# Editing a minibinder against L-2-amino-thiazoline-4-carboxylic acid hydrolase

The binder covers a mixed surface on this Bacillota hydrolase: a helical stretch, adjoining strands, and loops carrying exposed hydrophobic side chains, with charged residues scattered among them. All structures and binding changes here come from computation, not measurement.

Target sequence: MKNNDYLNNIIMDLTDVLWEEHGTGAQYRTTLVGTKYFKNKYGTKLIKENWQDTLHAVVDVLKDEGIINDATYDKQDFVLTIKFNSCVHLETEKQLVENGINIISCPCSNVVMYFIDKVVGKHSELVKVTIENNECVATICIMGSTSA

Starting binder, 93 residues: QRKESREEILEELKRYGMAFLFVMEQEGDDVEELKKLFEEFFKKAKDDEEELKSYYQKFQAIYEKLENSRYRKKYGGAARLLKRFLDFLKELL

In silico complex, binder last:
């Protein structure tokens, strides 16, 4: 068994346990998943003067780490929609959905929110994660002001 | 800043109300009645003390249904967002 396959199955097992315990309530309990690695490795270097420069910095390191190939986004008012192309988590997310388990954690979105939150001063809310055309699509409500 | 202004509270209500509706919709529920309730609140009720109290009770009742153990697994995330909406709404009372 390949090391990546084994680790992905461990992630699926942990997600299944959280789903059985909390259902969709697990989503807000997993907002830190994936963030500590980037906090420790990059620190405040990803925190820029505004949310948009910070987002670009996070996307760049997600690409450099081989976690995604690219990301596109759209922001309407306080709602940020991000499409993550070729995310390493995509196959695990597809298997969870196939098994009737909602996508309750999106590590790429968590990293984005973690660093944007440092700029805007309030915790963002991940309110939707879907798979569209082989992309992970996350909807984030930025709860802090983006005009500063 | 120790105390949020009325305008800041209204912005919090808007954001948490919208976040709540997004999560309810992702759960596959028909949210049309909920959308109407929030629209009526923001258009008419937010400026009237008696209407604020009435809407607080309506949103509180919705929250209590979501927190009932029968629905808690499915709606836990939405309930948390609505609770924060209620906390801010209480500050206007």
């Amino acid at each position: 068994m390949k090391n990546n396959d084994y680790l992905n199955n461990i992630i699926m097992d942990l997600t299944d346990v959280l789903w059985e315990e909390h259902g969709t309530g697990a989503q807000y309990r997993t907002t830190l998943v994936g963030t500590k690695y980037f906090k420790n490795k990059y620190g405040t270097k990803l925190i820029k003067e505004n949310w948009q420069d910070t987002l670009h910095a996070v996307v760049d390191v997600l690409k450099d780490e081989g976690i995604i190939n690219d990301a596109t986004y759209d922001k309407q008012d306080f709602v940020l929609t991000i499409k993550f192309n070729s995310c390493v988590h995509l196959e695990t997310e597809k298997q969870l959905v196939e098994n009737g388990i909602n996508i309750i954690s999106c590590p790429c979105s968590n990293v984005v929110m973690y660093f944007i939150d440092k700029v805007v001063g309030k915790h963002s809310e991940l309110v939707k994660v879907t798979i569209e055309n082989n992309e992970c699509v996350a909807t984030i409500c930025i709860m802090g002001s983006t005009s500063a | 800043q120790r105390k949020e202004s009325r305008e800041e509270i209204l912005e919090e209500l808007k954001r948490y109300g919208m976040a709540f509706l997004f999560v309810m919709e992702q759960e596959g529920d028909d949210v049309e009645e909920l959308k109407k309730l929030f629209e009526e609140f923001f258009k008419k009720a937010k400026d009237d003390e008696e209407e604020l109290k009435s809407y607080y009770q309506k949103f509180q009742a919705i929250y209590e249904k979501l927190e009932n153990s029968r629905y808690r697994k499915k709606y836990g995330g939405a309930a948390r967002l609505l609770k924060r909406f209620l906390d801010f709404l209480k500050e206007l009372l």

Binder helix 1 lies along the target's strands and loops, around F78, V127 and C141 to G144. Helix 4 meets target W19 to Y28 and E125. Each mutant is built on the incumbent, the best design so far, and compared with it.

## R15->L + L81->K

R15->L + L81->K is predicted to weaken binding sharply. In helix 1, leucine keeps touching target M143 but loses arginine's packing on F78 and its hydrogen bonds to the backbone of I142, M143 and G144. In helix 4, K81 adds a salt bridge to target E125. The pose shifts, and this pair alone cannot apportion blame.

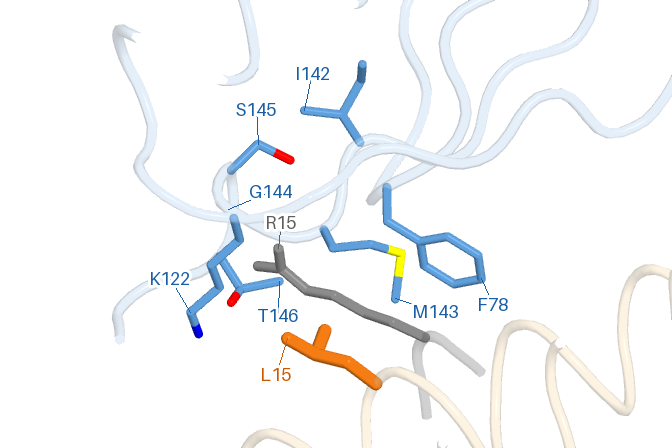
R15->L near target F78 and I142 to G144, with the old side chain gray, the new one orange and target residues blue. Throughout, dashed lines are the polar contacts of just the one model drawn; the text counts only contacts that most of the models share.

## R80->L

With R80->L, predicted affinity is similar to the incumbent's. Leucine packs against target Y28 as arginine did, suggesting that this helix 4 contact needs no positive charge.

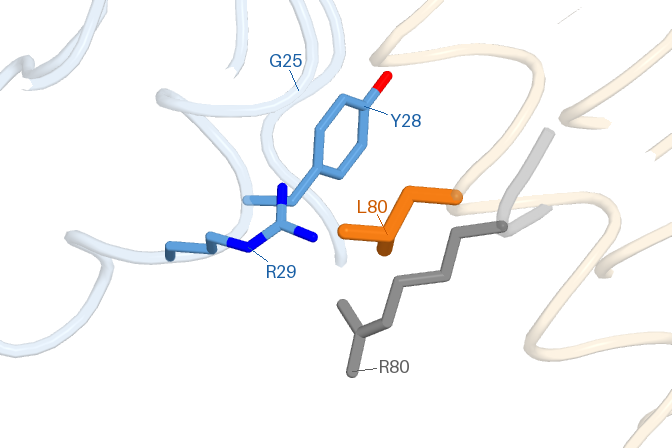
R80->L beside target G25, Y28 and R29.

## A19->M + G77->D

The computed change for A19->M + G77->D is a large decrease in binding. Binder A19 sat against target C141, while G77 grazed T24, G25 and Y28. Both small residues grow, so crowding is plausible, but the mutant has no reliable pose to inspect.

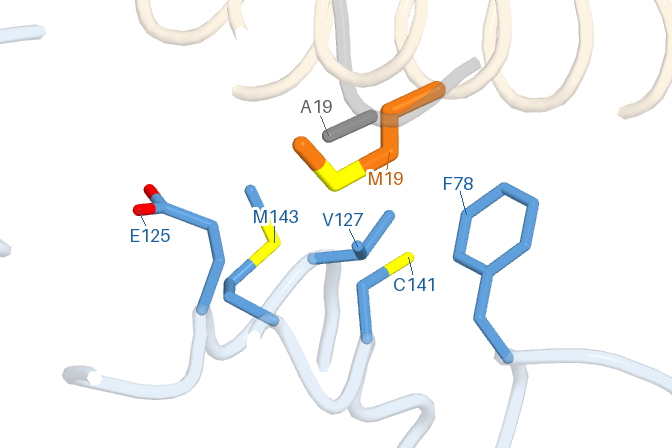
A19->M near target V127, C141 and M143.

## E12->V + F22->I

With E12->V + F22->I, the modelled grip tightens. V12 replaces a salt bridge to target K122 with packing against it. I22 keeps target V127 but gives up phenylalanine's contacts with V79 and C141. Binder Y16 also gains a hydrogen bond to target E125. Neither helix 1 edit can claim the credit alone, and both carry forward in the new incumbent.

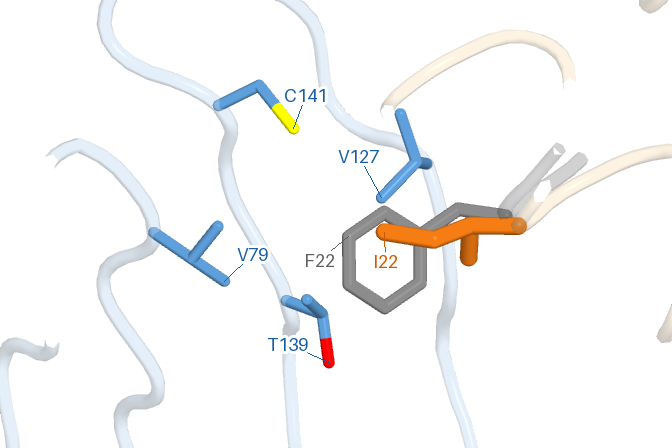
F22->I near target V79, V127 and C141.

## A19->D + G77->S

A19->D + G77->S is expected to weaken binding severely. Aspartate puts a charge where alanine met target C141, and serine adds a side chain where the incumbent's G77 backbone hydrogen-bonds to target T24. Either could be disruptive, but no dependable pose emerges.

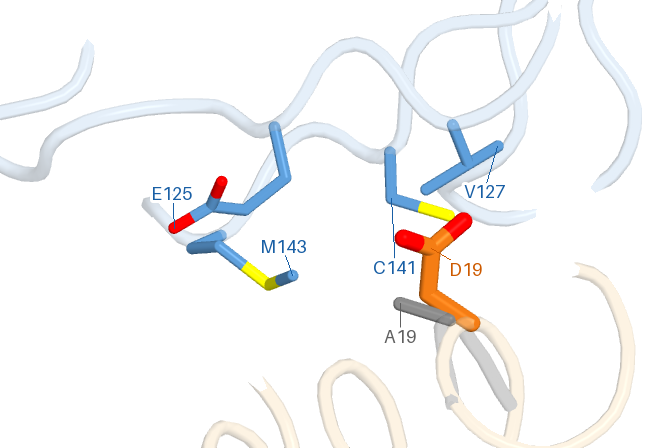
A19->D laid onto the earlier design's pose, near target E125, V127 and C141.

## I22->W

For I22->W, predicted affinity stays about level. Tryptophan extends beyond target V127 to K128 and T139, while binder A19 and V23 lose their packing on target C141 and V127. The gains and losses may cancel, and I22 stays.

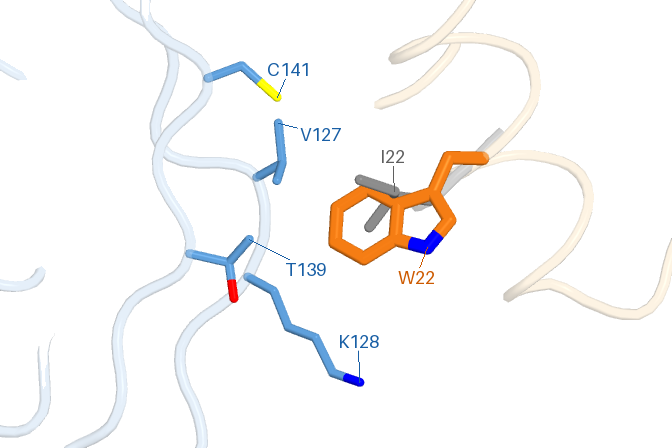
I22->W beside target V127, K128 and T139.

## R15->M

The computed effect of R15->M is a decrease in binding. Methionine packs on target F78, C141, I142 and M143, but cannot replace arginine's hydrogen bonds to the I142 and G144 backbone. Broader hydrophobic contact apparently does not compensate.

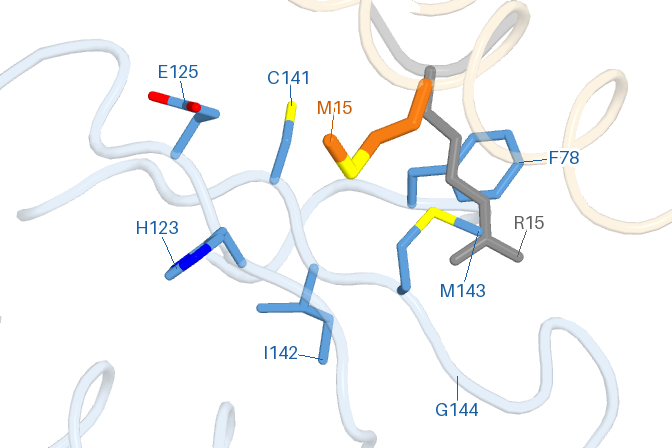
R15->M among target F78 and C141 to G144.

## R15->F + K73->F

With R15->F + K73->F, the modelled grip loosens greatly. F15 packs widely, reaching target S124 and E125, but loses the hydrogen bonds to the loop. In helix 4, F73 keeps its backbone bonds to target T24 and forfeits lysine's salt bridge with E20. Either polar loss could contribute.

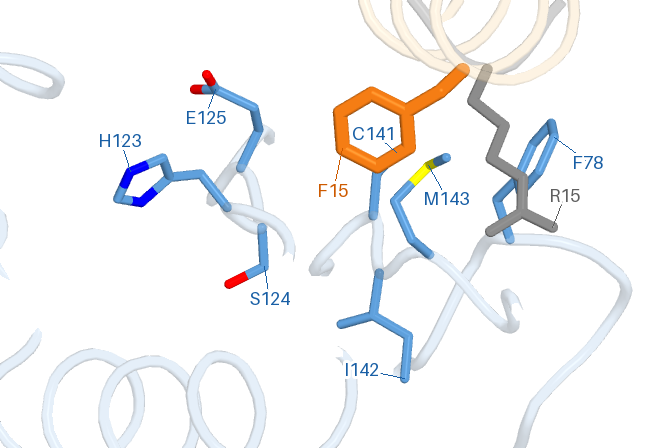
R15->F near target F78, S124, E125 and M143.

## K14->Y

K14->Y is predicted to weaken binding. This helix 1 position trades a salt bridge with target D77 for packing on F78. A positive charge seems to suit that acidic neighbor better than a ring does.

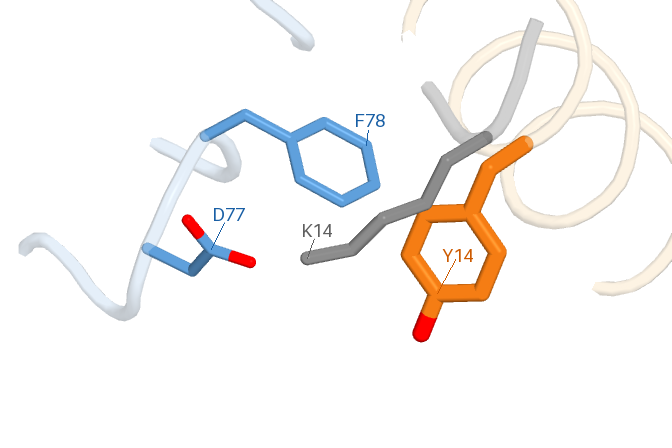
K14->Y beside target D77 and F78.

## R15->L

With R15->L alone, predicted affinity is far lower. Leucine still packs on target F78 and M143, but the loop hydrogen bonds disappear, as do the contacts of binder A19 with target C141 and binder G76 with target T24. This edit could therefore account for much of the first mutant's decline.

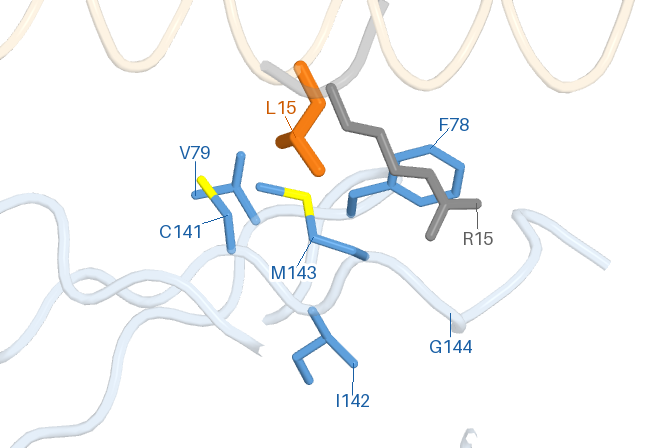
R15->L near target F78 and I142 to G144.

## E11->A + E27->N

The computed change for E11->A + E27->N is negligible. Binder E11 sat near the like-charged target D77, E27 only brushed target T24, and neither replacement makes a lasting contact. Binder R15 still bonds to the target loop's backbone, now at M143. Removing the possible repulsion brings no evident benefit, so neither edit is kept.

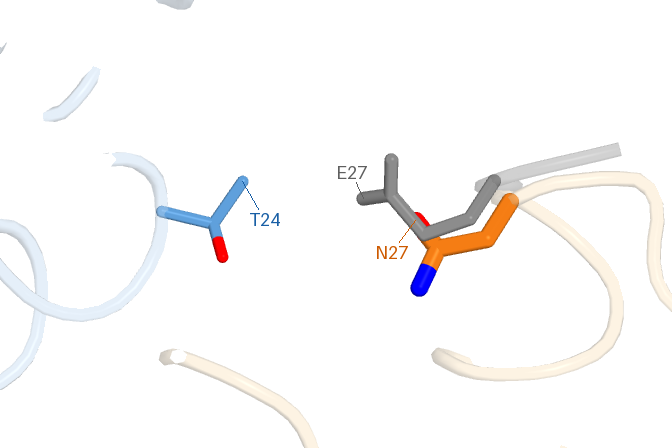
E27->N near target T24.

## A19->L

With A19->L, the modelled grip loosens sharply. Leucine reaches target E125 and V127 as well as C141, but binder I22 and V23 lose target V127, and binder Q26 loses its packing on target K128. The extra bulk probably props helix 1 away from the strand.

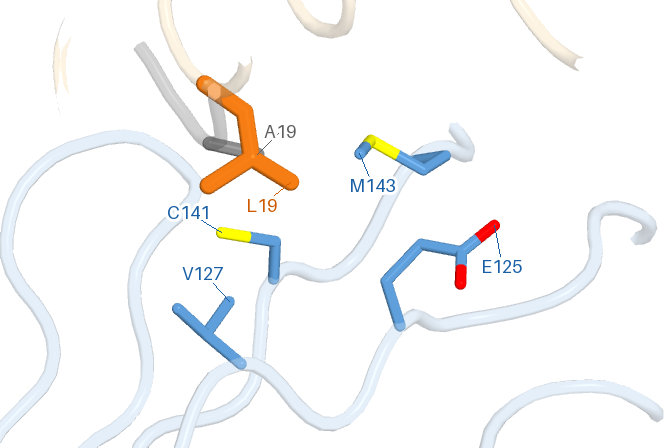
A19->L against target E125, V127 and C141.

## R80->Y

R80->Y is predicted to strengthen binding. In the incumbent, arginine packs on target Y28 and forms a salt bridge with E125. Tyrosine packs on both and hydrogen-bonds to E125, so a ring with a polar tip seems well suited to this aromatic and acidic pair. Although binder I22 loses contact with target V127, this mutant becomes the incumbent.

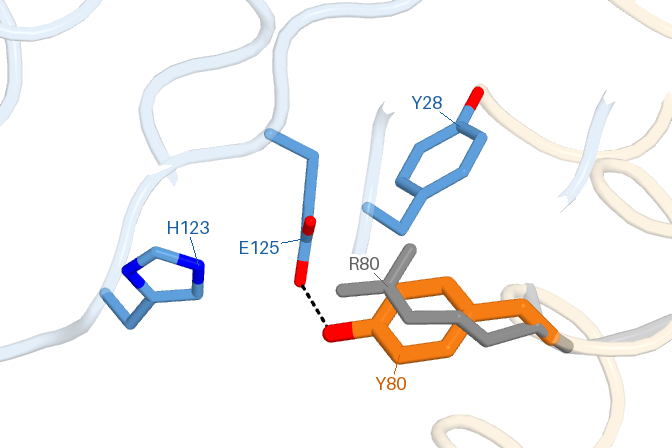
R80->Y near target Y28, H123 and E125.

## A19->G + K74->E

For A19->G + K74->E, predicted affinity is lower. Without alanine's methyl group, G19 only skims target V127 and C141, and glycine also tends to destabilize helices. E74, in helix 4, retains the backbone hydrogen bond to target T24.

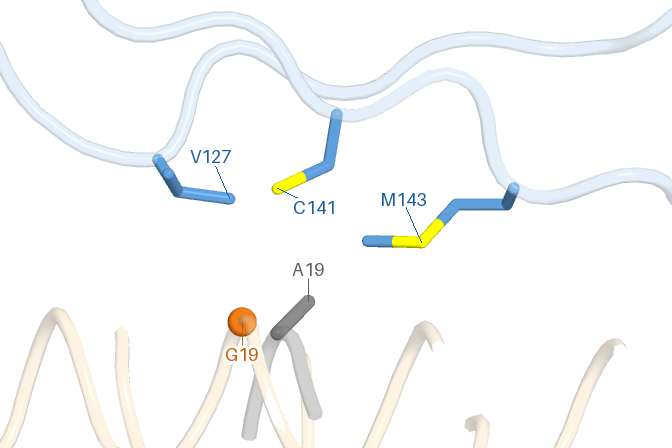
A19->G near target V127, C141 and M143.

## E32->S + K74->E

E32->S + K74->E produces essentially no computed change in binding, and neither edit is kept. Position 32, in helix 2, has no stable target contact either way. Position 74 binds target T24 through its backbone, which survives the charge reversal. That points to A19->G as the likely cause of the previous loss.

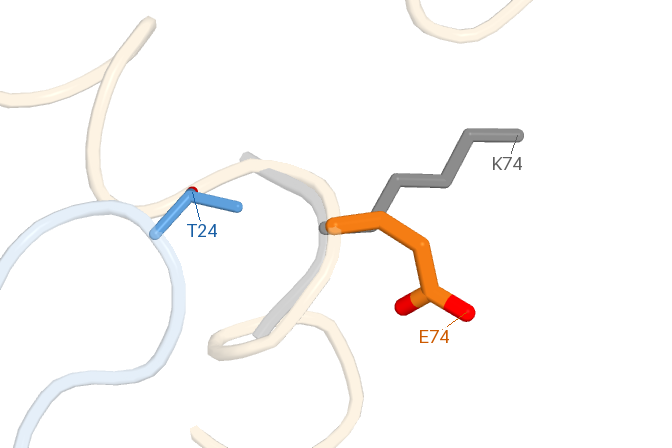
K74->E beside target T24.

## Y16->R + R72->Y

With Y16->R + R72->Y, the modelled grip loosens greatly. R16 replaces tyrosine's hydrogen bond and packing on target E125 with a salt bridge. Y72 keeps target H22 and adds G23 and a hydrogen bond to the E20 backbone. Meanwhile, binder R84 pairs with target E125 and binder Y80 loses it. That rearrangement may be the cost, though the edits are not tested separately.

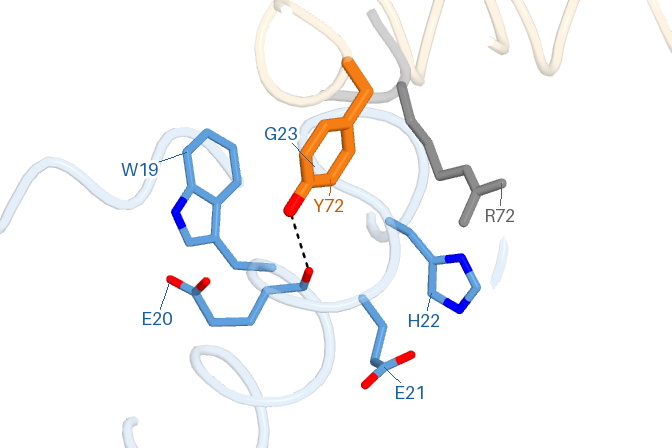
R72->Y beside target E20, H22 and G23.

## R15->P

R15->P is expected to weaken binding. Proline keeps the packing on target F78 and M143 but cannot donate hydrogen bonds to the loop. The contacts do not explain why this usual helix breaker costs less than leucine did.

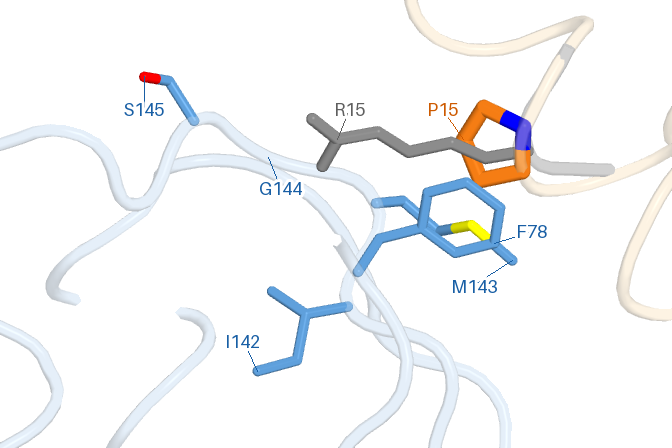
R15->P near target F78 and I142 to G144.

## R15->W + K73->N

For R15->W + K73->N, predicted affinity is far lower. W15 packs on target F78 and M143 without arginine's hydrogen bonds. N73 retains only target W19, losing E20, G23 and the backbone bonds to T24. Both helices give up polar contacts, so either edit may contribute.

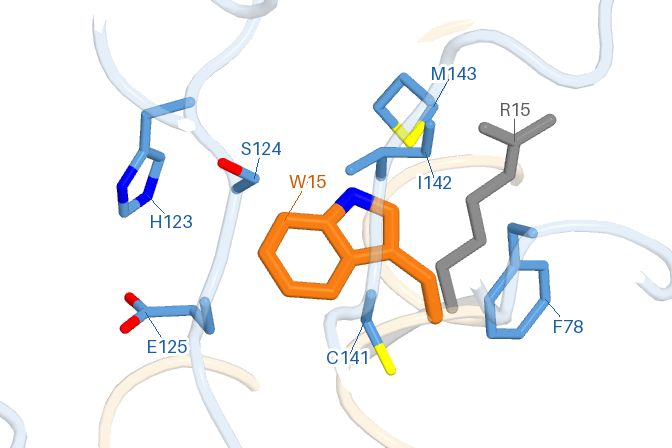
R15->W near target F78, I142 and M143.

## The final design

The best design combines E12->V + F22->I + R80->Y. It has a confidently modelled interface and is predicted to bind far better than the starting design.

Final sequence: QRKESREEILEVLKRYGMAFLIVMEQEGDDVEELKKLFEEFFKKAKDDEEELKSYYQKFQAIYEKLENSRYRKKYGGAAYLLKRFLDFLKELL

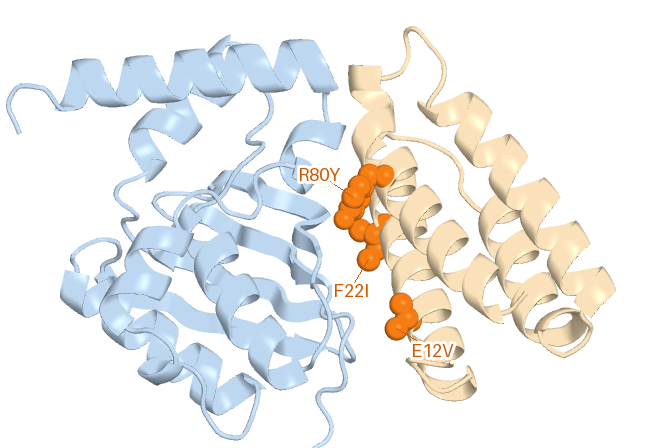
The final complex, with the target pale blue, the binder pale orange and side chains that differ from the start as orange spheres.

## What this target wants from a binder

On helix 1, the predictions favor arginine at 15, which packs on target F78 and M143 while hydrogen-bonding to the loop backbone. Every replacement tried loses those bonds and fares worse. Position 19 favors alanine against target C141: leucine appears too large and glycine probably too small. Lysine suits position 14 better than tyrosine. V12 and I22 are supported only as a pair, and position 22 also tolerates tryptophan.

On helix 4, the predictions favor tyrosine at 80, spanning target Y28 and E125, with binder Y16 also bonding to E125. Binder K73, K74, G76 and G77 hold target T24 through their backbones. Keeping Y16, R72, K73 and G77 is prudent, although they were only changed in paired edits. Positions 11, 27, 32 and 74 look permissive.

Avoid trading the polar contacts at 14 and 15 for hydrophobic bulk, or crowding position 19. On this surface, the predictions favor added packing where it preserves the hydrogen bonding and close fit around it.